The target is the regulatory protein RecX from Actinomycetota, possibly a single domain of it. The site spans several helices and their adjoining loops, mixing hydrophobic side chains with charged ones.

Target sequence: MSARTPAGRVLSEQPEDSPTAVDQAADPLAVAREIALRQLTVRARSRQELAKALARKGVPEATAEQVLDRLTEVGLIDDAAFARDWLAAGGRRQRSRRALMAELGEKGVDREIIQDAVAELDSDQDYAVARAYAERKAVSLARLEPQVRYRRLTGALARRGFPSSVVAQVAREVLADLDVLDGGELEV

The binder is a nanobody, starting from this sequence: DVQLVESGGGLVQPGGSLRLSCAASGFTINSYTTGWFRQAPGKEREFIGAILGGDVTPYYAVSEKGRFTISRDNSKNTLYLQMNSLRPEDTAVYYCAAMDPSYRKSFLEGFAYWGQGTLVTVSS

Predicted structure:
Amino acid sequence: MSARTPAGRVLSEQPEDSPTAVDQAADPLAVAREIALRQLTVRARSRQELAKALARKGVPEATAEQVLDRLTEVGLIDDAAFARDWLAAGGRRQRSRRALMAELGEKGVDREIIQDAVAELDSDQDYAVARAYAERKAVSLARLEPQVRYRRLTGALARRGFPSSVVAQVAREVLADLDVLDGGELEV
Amino acid sequence: DVQLVESGGGLVQPGGSLRLSCAASGFTINSYTTGWFRQAPGKEREFIGAILGGDVTPYYAVSEKGRFTISRDNSKNTLYLQMNSLRPEDTAVYYCAAMDPSYRKSFLEGFAYWGQGTLVTVSS
């Protein structure tokens, strides 16, 4: 065991224990803190993600809660900031607000925290994300019949979790733009 | 106004020891997570270790081999890095850093306040 472990040990390195040995039991709190900080070195985590990581490593629940509370106090766990960052990153990857909220729920972020983070978003974000995705997808659909293009594009948008009104609007707009660029007659 | 000023760098022989200091002003050092980084020529900045705000026990990078010890003196508002058994590959600019208490994407990305650095050269 590295001498750099900051808290006491469960086992003494001395042969045969002395009754007068300093009570520096291995500190489960220090071990748990190191596990959590290593996770946070990779990326930000929700409280529950860290709780699960600690549990997988066999950290007792009481010890884990002490570590998680301390990390929250010093600001290294912040589920509200985590939710805002998750939503922002998901928007850049063309994922709908609804899908991102479901993922945050799966990560154990409290429902009110998720809803507060969503309330901070621009009301137009779902449209912008859906439009960008549809423009890229439509390129691959250009050789298909117009009815097939519409079905394929609306299906792809719906599978990504966008609301049906956004799906229909975006698909109509993007495919109309595609028809103009292809030089076809304006039918619609 | 948060400021961090490193001192104690210089030329040292292989096998020697050196203690770096980081004087903090504009905040109480015990209230912030503070730590040490270094950057060797041509390499990316490397985390050495840190002490969480309100804590006394340092957390060290996995790569740290026990030659370096971080400590904090709250009465002097100063963070220290004790470096022992120095080697030529320890030659780098050493930086003190403090974490922004209001923003945390990840542990290392949370360090928002930086000193200008102090150069340590290990050479015969």

Numbering runs sequentially along each chain, not by an antibody scheme. All structures and binding effects described here come from computational prediction rather than laboratory measurement.

The first step mutates the binder from Y to D at position 59, M to I at 99 and L to N at 108. With these in place, predicted binding is far weaker than for the starting design, which remains the current lead. Originally Y59 lies against target E34, L37 and R38, M99 against target L76, and L108 against target T41. The variant has no reliable placement, plausibly because it gives up so much nonpolar surface.

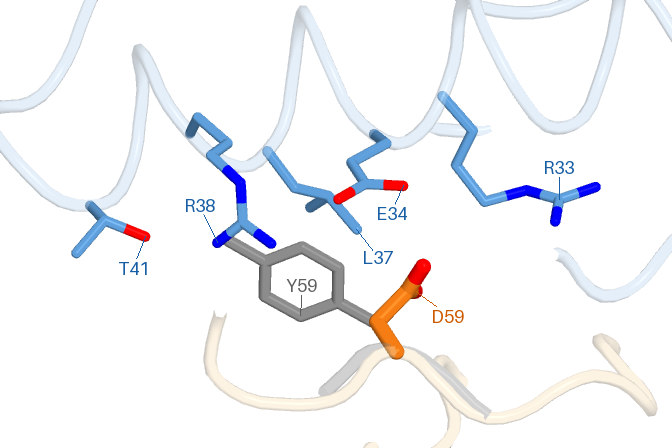
Y to D at position 59 on the earlier pose, with the old side chain gray, the new one orange, and target residues including E34, L37 and R38 blue. Throughout, dashed lines are the polar contacts of just the one model drawn; the description keeps to bonds found in a majority of the models.

If the binder is given K to G at position 105 in CDR3, it is expected to bind far better, and this variant becomes the current lead. K105 makes a backbone hydrogen bond with target A44, whereas G105 only grazes target A44 and L76. The contacts do not explain the gain, but the pose shifts, so glycine's flexibility may let the loop settle more comfortably.

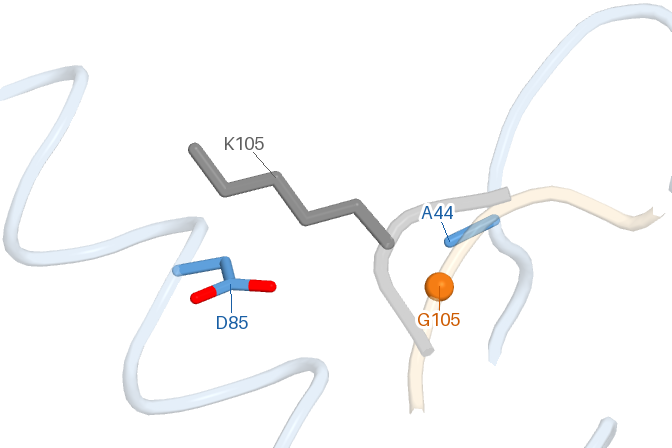
K to G at position 105, with target A44 and D85.

Once G to A at position 54, Y to R at 59 and S to K at 106 are made, the modelled grip is far looser than the current lead's, with no dependable pose. In the lead, G54 skims target R70, Y59 hydrogen-bonds to target R38, and S106 rests on target R43. New positive charges beside the last two arginines may be repelled.

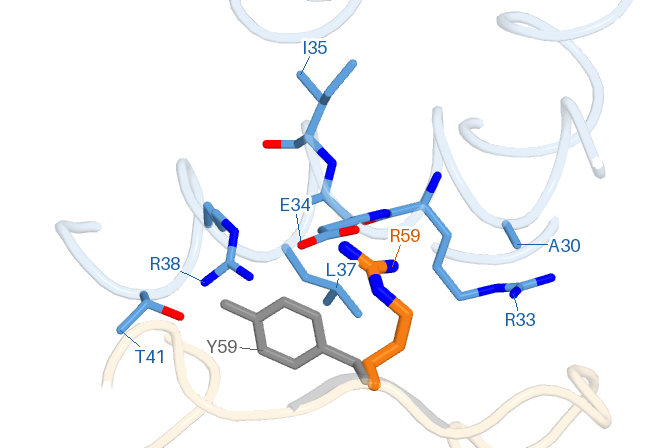
Y to R at position 59 on the earlier pose, with target E34, L37 and R38.

With D to W at position 55, S to F at 106 and L to I at 108 in place, predicted binding is far weaker. W55 still lies against target R33 and R70 but cannot form the aspartate's salt bridges to them. F106 spreads over target T41 through A44, and I108 stays on T41. The binder shifts, and its R104 loses a salt bridge to target D78. Extra packing apparently does not repay the lost charge pairs.

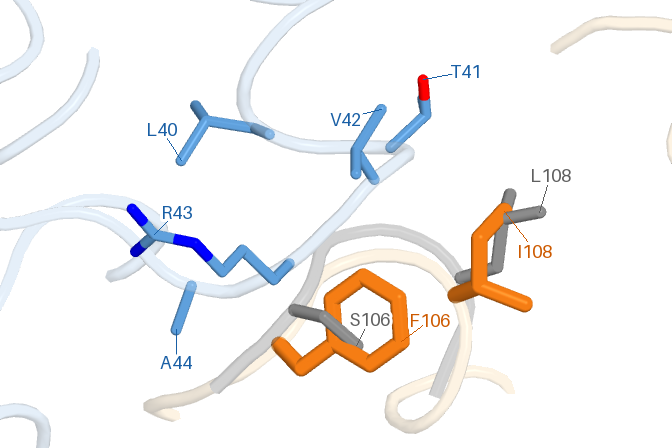
S to F at position 106 and L to I at 108, with target L40 through A44.

Given D to T at position 55, G to R at 105 and S to A at 106, the binder is expected to bind far worse. No trustworthy pose emerges. Threonine lacks the charge that pairs with target R33 and R70, and arginine removes glycine's freedom next to the contact with target R43. Either could contribute.

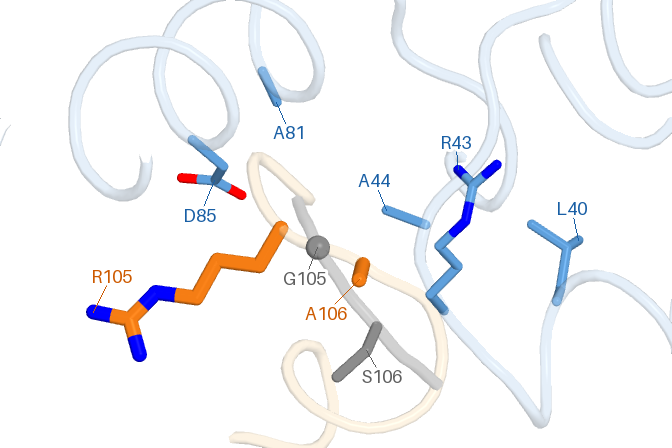
S to A at position 106 and G to R at 105, with target R43, A44 and D85.

Once G to R at position 53 and M to R at 99 are made, the modelled grip is tighter, and both mutations enter the current lead. R53 keeps the backbone hydrogen bond to target R70, adds one to the backbone of target E73, and leans on target V74. R99 only brushes target L76, where methionine packed. In the shifted pose, binder L52 reaches target L76 and binder Y59 hydrogen-bonds to target T41. The reach of R53 is a plausible cause, though neither mutation is tested alone.

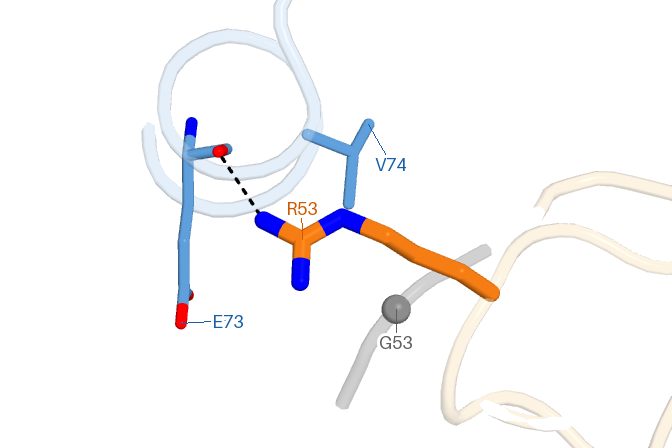
G to R at position 53, with target E73 and V74.

With R to Y at position 53, D to N at 55 and G to E at 105 in place, predicted binding is far weaker than for the current lead, and the pose is uncertain. Asparagine has aspartate's size without its charge for target R33 and R70. Tyrosine may miss the backbone of target E73, and glutamate may restrict the loop near target A44.

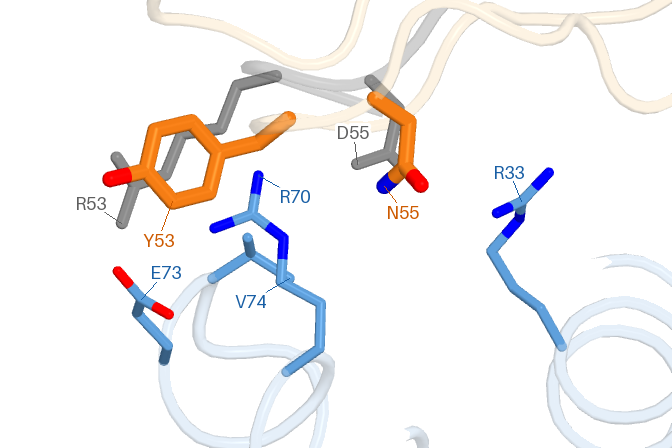
R to Y at position 53 and D to N at 55 on the earlier pose, with target R33, R70, E73 and V74.

If the binder is given R to M at position 99 and R to G at 104, it is expected to bind worse. M99 regains its packing against target L76. However, R104 lies along target G75, D78 and A81 and forms a salt bridge with D78, while glycine hardly reaches them. Binder F107 also leaves target L37. The lost salt bridge is the likelier cause, but the two mutations are not separated.

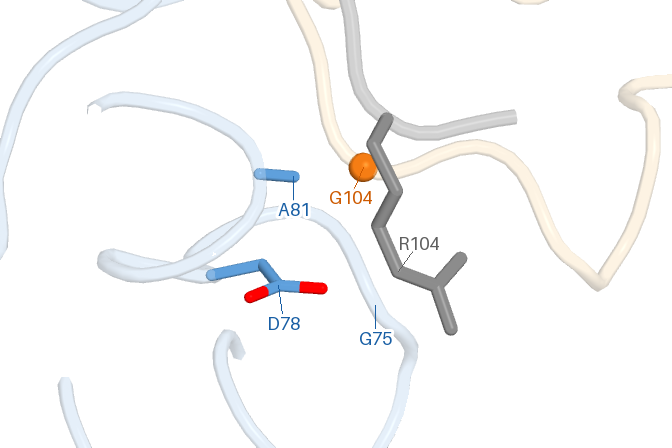
R to G at position 104, with target G75, D78 and A81.

Once L to T at position 52 and Y to F at 59 are made, the modelled grip is far looser. L52 touches target R33, L37 and L76, and the smaller threonine keeps only L37. F59 stays on target E34 and L37 but has no hydroxyl, and the hydrogen bonds to target R38 and T41 disappear. Binder F107 also loses its backbone bond to target L40. Both mutations may carry a cost.

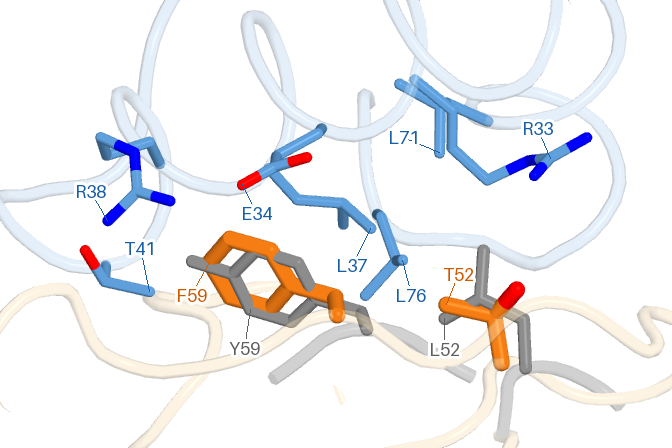
Y to F at position 59 and L to T at 52, with target R33, L37, R38, T41 and L76.

With L to N at position 52 and R to W at 104 in place, predicted binding is far weaker, with no reliable placement. Asparagine brings a polar amide to where L52 meets target L37 and L76, and tryptophan cannot form a salt bridge with target D78. Each looks poorly matched to its neighbours.

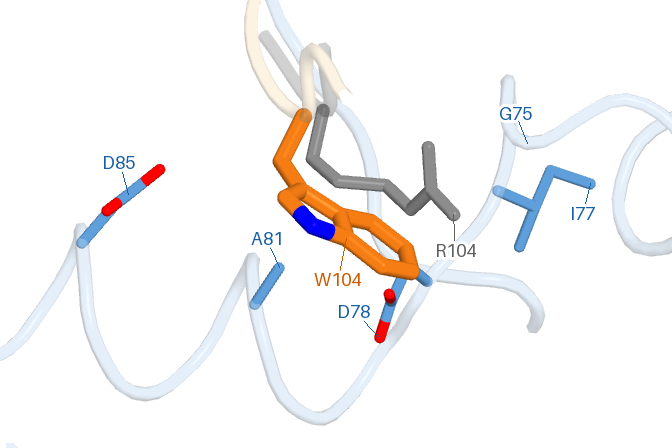
R to W at position 104 on the earlier pose, with target G75, D78 and A81.

Given only L to A at position 52, the binder is expected to bind far worse, and it finds no convincing pose. This step isolates L52. A methyl group is probably too short to fill the space that leucine occupies among target R33, L37 and L76, which also fits the threonine and asparagine results.

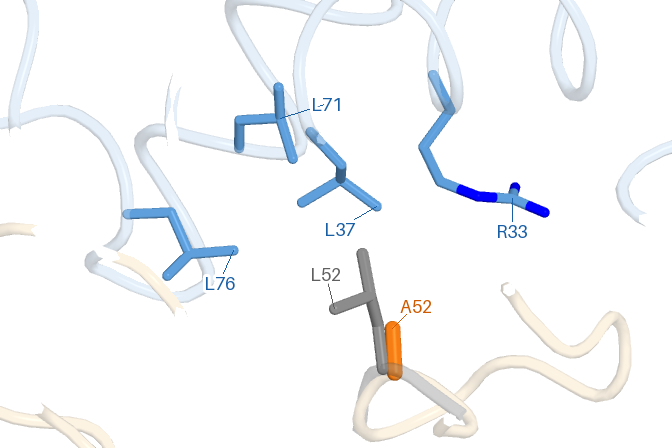
L to A at position 52 on the earlier pose, with target R33, L37, L71 and L76.

Once R to G at position 53, G to K at 105 and S to G at 106 are made, the modelled grip is far looser. G53 keeps the backbone bond to target R70 but loses target E73 and V74, while G106 lets go of target R43. Binder L52 leaves target L76, and binder F107 loses its backbone bond to target L40. K105 gains a salt bridge with target D85, apparently too little to compensate.

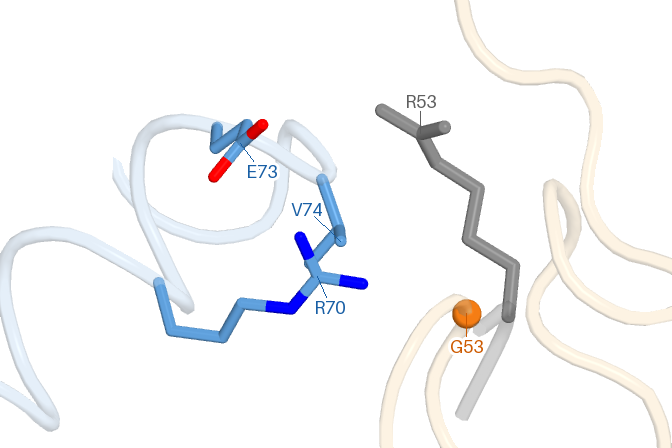
R to G at position 53, with target R70, E73 and V74.

With D to L at position 55 and V to L at 56 in place, predicted binding is far weaker. L55 rests against target R33 and R70 without the salt bridges. Position 56 makes no consistent contact before or after, so the missing negative charge is the more plausible explanation.

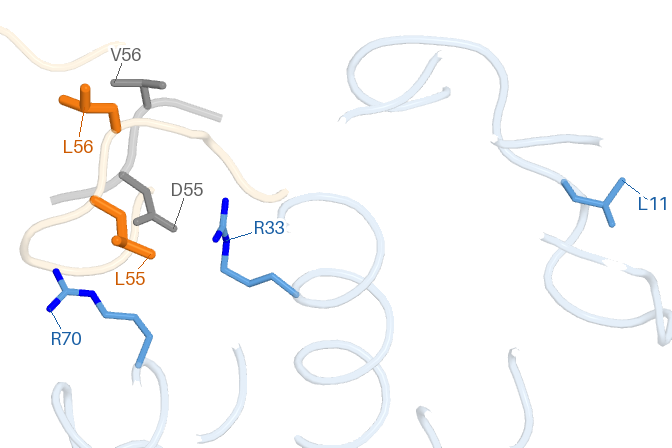
D to L at position 55 and V to L at 56, with target L11, R33 and R70.

If the binder is given R to D at position 53, V to F at 56 and Y to I at 59, it is expected to bind far worse. Its placement is unresolved. Aspartate may be repelled by target E73, whose backbone R53 bonds to, and isoleucine lacks the ring and hydroxyl that suit target L37, R38 and T41. V56 has no stable contact to lose.

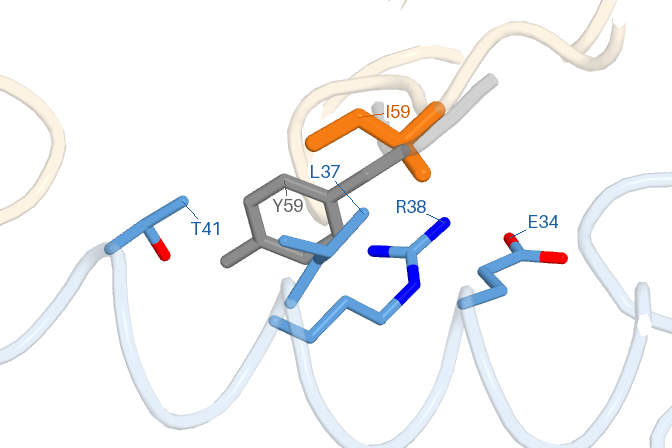
Y to I at position 59, with target E34, L37, R38 and T41.

Once G to T at position 54, T to F at 57 and F to L at 107 are made, the modelled grip is tighter, and all three enter the current lead. T54 sits against target V74, where glycine only skimmed target R70. Position 57 stays marginal, near target R33. L107 gives up target L37, keeps L76 and the backbone bond to L40, and adds packing and a backbone bond with target T41. As the pose shifts, binder G105 bonds to the backbone of target G75, while binder R53 loses its bond to target R70. The smaller leucine may let CDR3 approach more closely, but no single mutation can be credited.

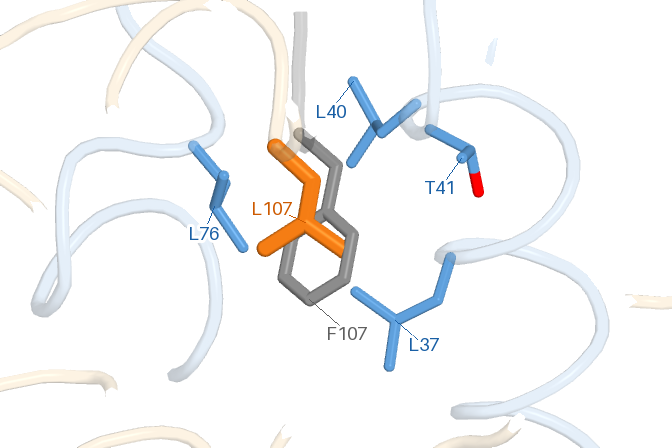
F to L at position 107, with target L37, L40, T41 and L76.

This variant is the best overall, with a confidently modelled interface and far better predicted binding than the start. It carries R53, T54, F57, R99, G105 and L107.

Final sequence: DVQLVESGGGLVQPGGSLRLSCAASGFTINSYTTGWFRQAPGKEREFIGAILRTDVFPYYAVSEKGRFTISRDNSKNTLYLQMNSLRPEDTAVYYCAARDPSYRGSLLEGFAYWGQGTLVTVSS

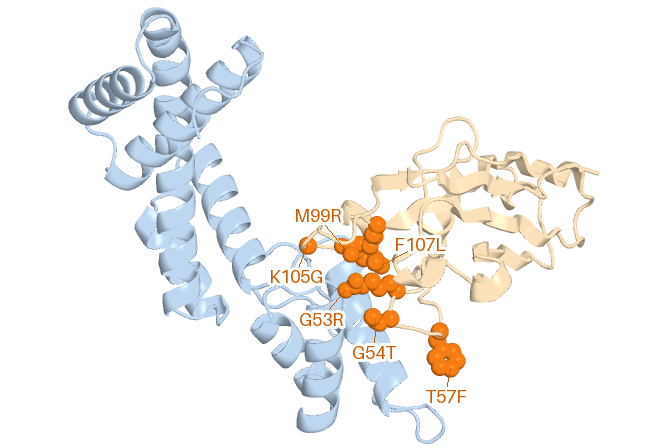
The whole final complex, with the target pale blue, the binder pale orange, and side chains that differ from the start as orange spheres.

In the binder's CDR2, the predictions favor a leucine-sized hydrophobe at 52 against target L37 and L76, a negative charge at 55 for target R33 and R70, and tyrosine at 59 to pack along target E34 and L37 and hydrogen-bond to R38 and T41. Arginine at 53 and threonine at 54 cover target E73 and V74. In CDR3 they favor arginine at 104 for target D78, glycine at 105, serine at 106 beside target R43, and leucines at 107 and 108 with backbone bonds around target T41. Only positions 52 and 105 are tested alone, so the other preferences are inferred from combined mutations. The predictions argue against shrinking 52, neutralizing 55, replacing Y59 or R104, and trading salt bridges for hydrophobic bulk.